# Side-chain replacements in a nanobody against a Limnothrix protein

The target is a polymerase nucleotidyl transferase domain-containing protein from an unclassified Limnothrix.

Target sequence: MPPLPFDVDRLITLCQAHHVCKIGLFGSMARGEATDNSDIDLVVTFDRPTSLLACIALEQALAAALDRPVDLLTEGAISPYLRNDILSELKIIYDANQDSQKLDFVNHEKIQ

Starting nanobody, numbered sequentially along the chain: EVQLVESGGGLVQAGGSLRLSCVASGIGANLDSMAWYRQPPGNERDWVATIIGDDTVYADSVKGRFTVSRDNAKNTLYLQMNSLEPEDTATYYCWDIDKEIWGQGTLVTVSS

The two are predicted to dock like this:
């Protein structure tokens, strides 16, 4: 994936504080077609039930922190008609489960 | 359980300043991930600022005029509001991002 034109670490930190466990990028930035004015299009998974206000709060905080518009979707909010298109271009930029599996793999090798 | 109580609102002339307080109490109360919102008369709640650890993010409309801080010893979150404008008139709420708990709000009225 080409370098992204925004602070990915800050994105992940803000999302983690809102109990996001998985972040996927889609749209022009995932396709490598971003311009100076491109939005950041995200699909997120929360590790707990999350209110609409909390989702909007996260979206607004991300847009301010990353200095460009952010479109934040949850997996349940993806239109069935767009789901295949979004999933086909989705680039995972954070996944707590993969980090956990990676940590478990490292710990297993140390023990052995 | 955690409770949030805002205070410090009032009537102020345009160009003036106010400092709002949000006191957190109860078992498990902490201020690590907090936000300020405001609800202008007759409008939806709007995000104002977020603080997570030492990282702060502000809405464009308040950036440079408002500052979030906290005093962990007092379990108190502050919003320093400077250069107030009539558009800042709203009921201000603090919000615990982790627990999704709202305070009762404090009214700020900015007269021209």

None of these binders has been made or assayed; structures and binding effects alike are predictions.

## Variant 1: S33W and D55W

Predicted affinity following S33W and D55W turns out much lower. In the starting binder, S33 in CDR1 grazes target A17, and D55 in CDR2 forms a salt bridge with target R10. With two tryptophans, no reliable binding pose emerges. Added bulk or the lost charge pair could be responsible. The starting design remains the template for further changes.

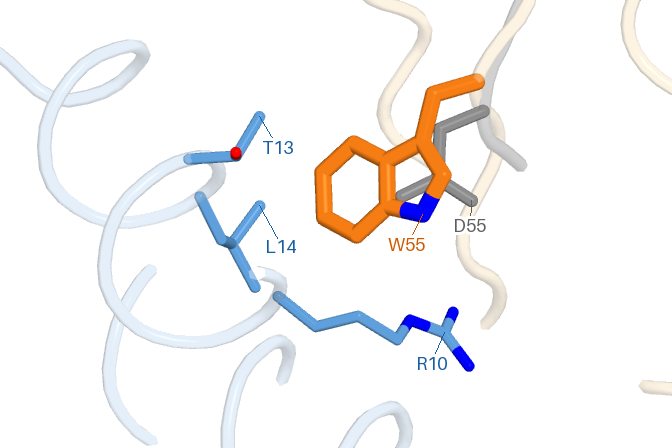
D55W beside target R10, T13 and L14, with the old side chain gray, the new one orange and target residues blue. Only one of the repeated predictions is pictured each time, with dashes for its possible hydrogen bonds; a bond that most other predictions lack is treated as absent in the text.

## Variant 2: I52Y

The binder is changed by I52Y, and enhanced binding is predicted to follow. In CDR2, I52 rests against target helix residues L14 and A17. Tyrosine keeps both contacts and also reaches target T13. Its broader surface plausibly outweighs the loss of a backbone hydrogen bond from binder T56 to target R10. This variant becomes the template.

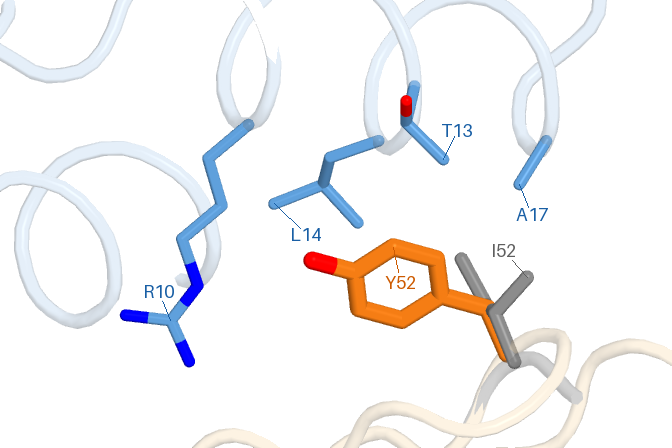
I52Y with target R10, T13, L14 and A17.

## Variant 3: Y58F and I97V

Y58F with I97V gives approximate parity in predicted affinity. Either ring at CDR2 position 58 only brushes target A64, while valine at CDR3 position 97 preserves isoleucine's packing against target H18. Both replacements are chemically conservative, and neither is carried forward.

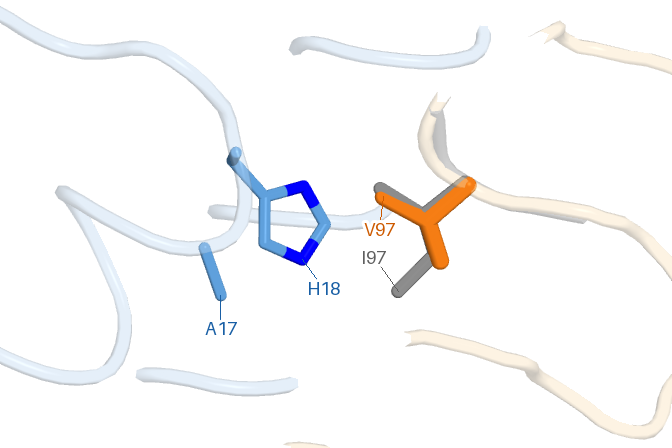
I97V with target A17 and H18.

## Variant 4: Y52L

Y52L is expected to leave the binder far less able to bind the target. The template's tyrosine covers target T13, L14 and A17, whereas the leucine variant cannot be placed with confidence. Since the equally sized isoleucine supports a pose, shape probably matters as well as size. Y52 stays.

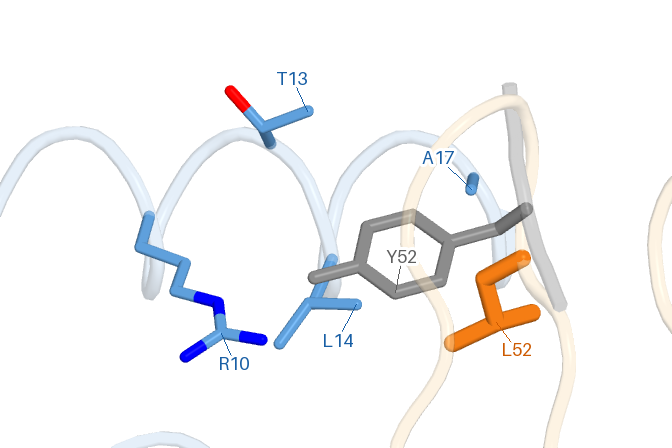
Y52L with target R10, T13, L14 and A17.

## Variant 5: D55S and Y58T

Computed affinity after D55S and Y58T is lower. Serine gives up the salt bridge to target R10 and finds no lasting partner, while position 58 still only skims target A64. Binder D60 also comes close to target D67. Both lost attraction and new repulsion may contribute, and the template is unchanged.

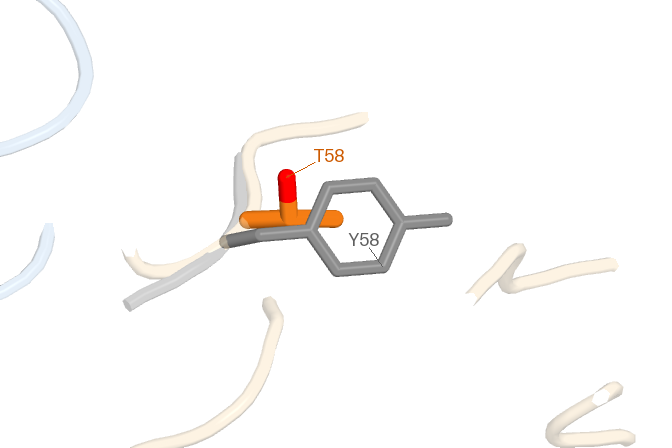
Y58T, with no target residue near enough to draw.

## Variant 6: T50L and Y52F

The binder receives T50L and Y52F, and the predicted consequence is impaired binding. In CDR2, T50 lightly touches target L14 and A61; leucine packs against target A57, Q60 and A61. The ring at 52, now without its hydroxyl, keeps target L14 but trades T13 and A17 for H18 and A61. Binder W47 loses target A61, suggesting that the new packing displaces useful contacts. Neither replacement is kept.

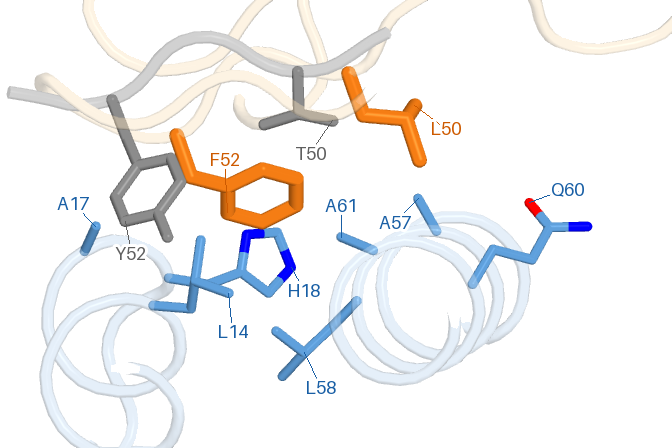
Y52F and T50L with target L14, A17, H18, A57, Q60 and A61.

## Variant 7: Y52E and Y58I

Y52E with Y58I brings a large loss of predicted affinity. The template's Y52 lies along target T13, L14 and A17, and its Y58 hardly meets the target. The variant has no dependable pose and is dropped. Burying a carboxylate against that mostly nonpolar patch is a likely cost, although Y58I may contribute.

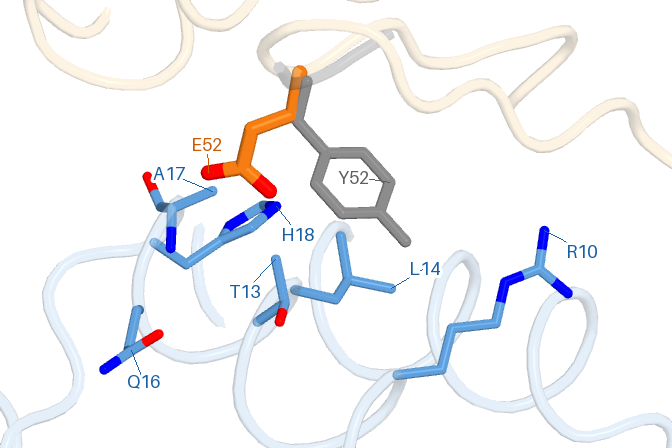
Y52E laid onto the template's pose, near target T13, L14, A17 and H18.

## Variant 8: I97A

I97A is predicted to leave the binder much less able to bind. Isoleucine presses against target H18, which alanine's methyl group scarcely reaches. Together with the tolerance of valine in variant 3, this suggests that position 97 needs enough nonpolar bulk to meet the histidine ring. I97 stays.

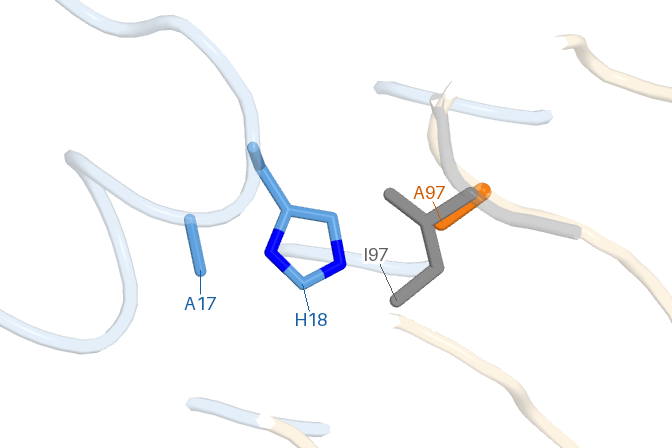
I97A with target A17 and H18.

## Variant 9: T50W and Y52W

Modelled affinity following T50W and Y52W turns out far lower. In the template, T50 just reaches target L14 and A61, and Y52 already occupies the surface over L14. Two indole rings may overfill this space, but no credible pose is available to confirm it. The template stands.

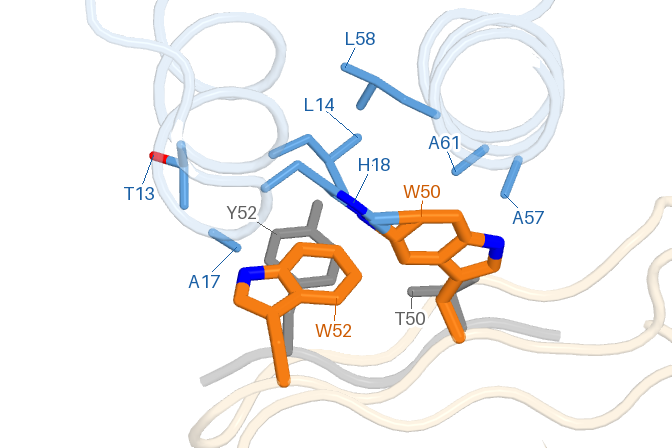
Y52W and T50W with target T13, L14, A17, H18, A57 and A61.

## Variant 10: T56L and Y58F

CDR2 is changed by T56L and Y58F, and severe impairment is predicted. Binder T56 and Y58 make only glancing contact with target R10 and A64, respectively, yet the variant lacks a reliable pose. These contacts do not explain the result. Because Y58F is tolerated in variant 3, suspicion falls on T56L, though it is not tested alone. Both are discarded.

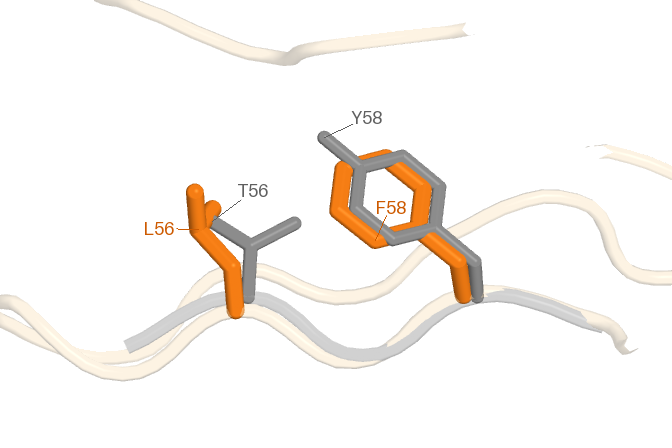
T56L and Y58F, with no target residue close enough to show.

## Variant 11: S33T and K99S

S33T with K99S yields a gain in predicted affinity. Threonine, one methyl group larger, packs against target A17 where serine only grazes it. CDR3 position 99 has no persistent target contact before or after. The added packing is a plausible cause, but removing lysine's charge could also matter. This variant becomes the template.

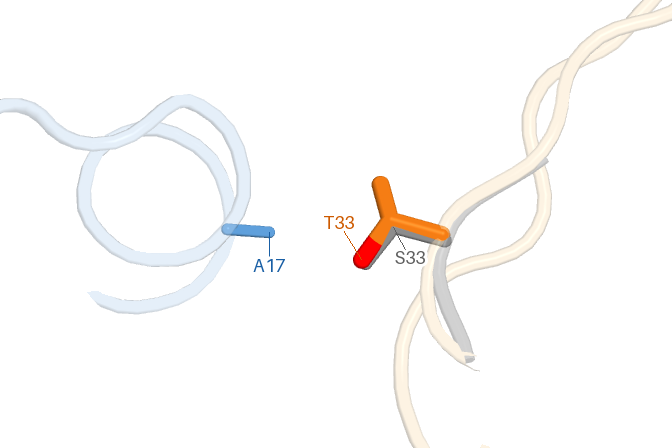
S33T with target A17.

## Variant 12: V57F and E100H

V57F and E100H are expected to leave the binder far less able to engage the target. In CDR2, V57 fits against target A61 and A65; in CDR3, E100 hydrogen-bonds to the backbone and side chain of target S51. The variant cannot be placed reliably, perhaps because of crowding, broken hydrogen bonds or both. It is set aside.

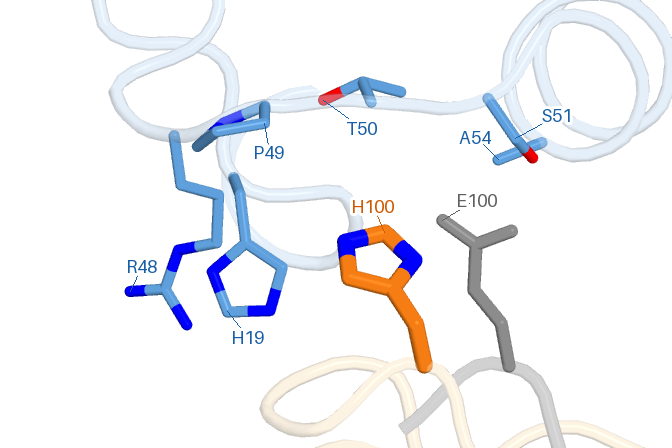
E100H with target H19, R48, P49, T50, S51 and A54.

## Variant 13: Y58G

Predicted affinity following Y58G is essentially unchanged. Position 58 remains marginal to target A64, suggesting that its ring adds little. Binder T56 regains its backbone hydrogen bond to target R10, and binder V57 picks up target A64, without net benefit. The template keeps Y58.

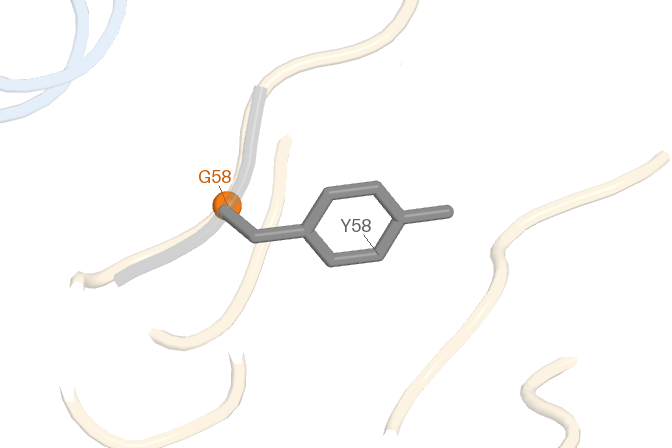
Y58G, with no target residue within drawing distance.

## Variant 14: D55N and V57F

The binder takes D55N and V57F, and weaker binding is predicted to follow. Neutral asparagine loses the salt bridge to target R10 and merely brushes T13. The pose shifts, moving binder position 57 from target A61 and A65 to R10, T13 and L14.

Binder framework residues Y37, R45 and W47 gain contacts, but W47 loses target Q60, Y52 loses target L14 and W102 loses target L53. Phenylalanine may be too large for valine's site. Neither replacement is retained.

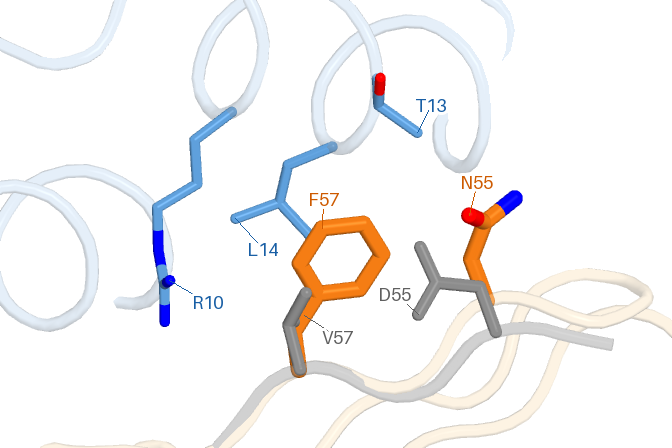
V57F and D55N with target R10, T13 and L14, the old binder laid onto the new pose.

## Variant 15: D55L and W95Q

D55L with W95Q produces a predicted affinity gain. Leucine exchanges the salt bridge for packing against target R10, whose long side chain offers nonpolar surface as well as charge. In CDR3, glutamine gives up tryptophan's contacts with target A54 and A57 and makes no steady ones itself.

The pose shifts: binder R45 meets target L53, W47 meets target A57, and Y52 hydrogen-bonds to target H18. Meanwhile, binder T33, W47 and Y52 lose their packing against target A17, A64 and T13, respectively. The overall fit seems to improve, although neither replacement can be credited alone. This variant becomes the template.

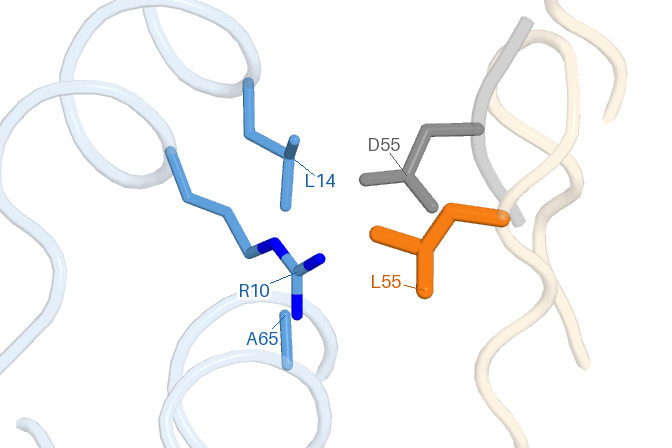
D55L with target R10, L14 and A65.

## Variant 16: Y52H and L55T

Y52H and L55T are predicted to leave the binder less able to bind. The template's Y52 contacts target L14, A17, H18 and A61, including the hydrogen bond to H18. The variant adopts a different pose, with histidine against target Q16 and A17 and position 55 against target T13 instead of R10. These smaller, more polar residues apparently fail to hold the earlier arrangement and are not kept.

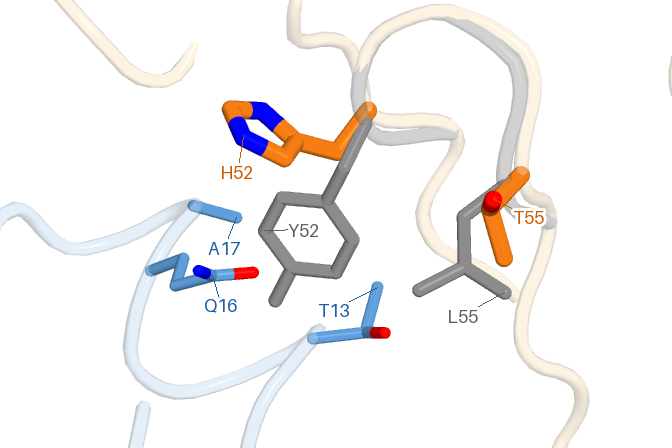
Y52H and L55T with target T13, Q16 and A17, the old binder laid onto the new pose.

## Variant 17: Y52E and V57W

Computed affinity following Y52E and V57W turns out much lower. In the template, Y52 spans target L14, A17, H18 and A61, while V57 sits against target A61, A64 and A65. No trustworthy pose remains. Buried charge and excess bulk are both plausible causes, and the template is retained.

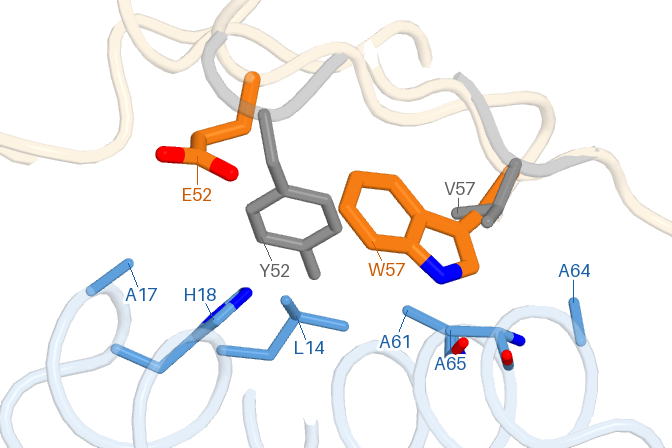
V57W and Y52E laid onto the template's pose, with target L14, A17, H18, A61, A64 and A65.

## Variant 18: V57I

The binder is changed by V57I, and greatly impaired binding is predicted. Valine lies against target A61, A64 and A65, and adding just one methylene group leaves no convincing pose. The small alanines probably allow such a close approach that little room remains. V57 stays.

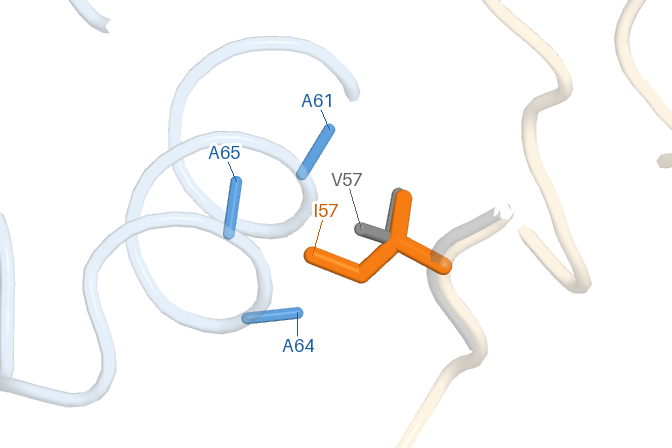
V57I laid onto the template's pose, with target A61, A64 and A65.

## Variant 19: I97A in the template carrying L55 and Q95

I97A leads to a large predicted affinity loss. Here I97 packs against target H18 and makes a backbone hydrogen bond to target loop residue H19. Alanine could in principle keep that bond, yet the variant has no reliable pose, which again points to side-chain packing. I97 is retained.

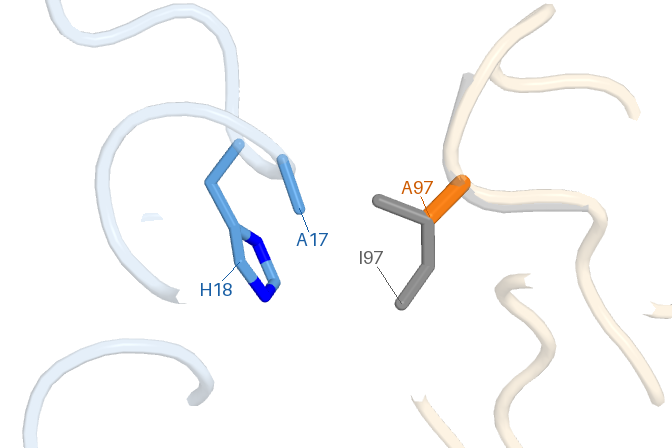
I97A laid onto the template's pose, with target A17 and H18.

## S33T, I52Y, D55L, W95Q and K99S together

The best design is variant 15, which carries these five replacements. Its interface is modelled with confidence, and its predicted binding is far better than that of the starting nanobody.

Final sequence: EVQLVESGGGLVQAGGSLRLSCVASGIGANLDTMAWYRQPPGNERDWVATIYGDLTVYADSVKGRFTVSRDNAKNTLYLQMNSLEPEDTATYYCQDIDSEIWGQGTLVTVSS

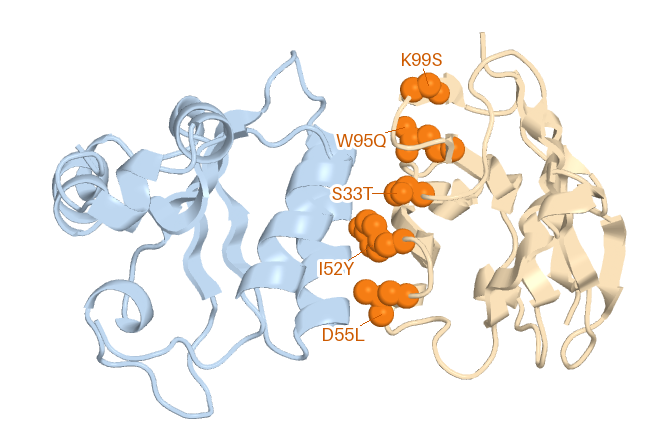
The whole final complex, with the target pale blue, the binder pale orange and side chains that differ from the start as orange spheres.

## What this target wants from a binder

The predictions favor closely fitted, largely nonpolar contact with the target's helices. In CDR2, they favor tyrosine at 52 to cover target L14, A17 and A61 and hydrogen-bond to H18, and valine at 57 against target A61, A64 and A65. Position 55 does best when it engages target R10, through aspartate's charge or, alongside Q95, leucine's packing.

In CDR3, they favor a branched nonpolar residue at 97 against target H18, with binder D98 and E100 meeting target H19. Framework residues Y37, R45, W47 and W102 complete the modelled interface over target L53, A57, Q60 and A61. Binder T33 and S99 help as a pair, while position 58 appears permissive.

The predictions disfavor leucine at 52, isoleucine at 57 and alanine at 97. Paired replacements also caution, less directly, against negative charge at 52, leucine at 56, histidine at 100, aromatic rings at 57 and tryptophans crowded into CDR1 and CDR2.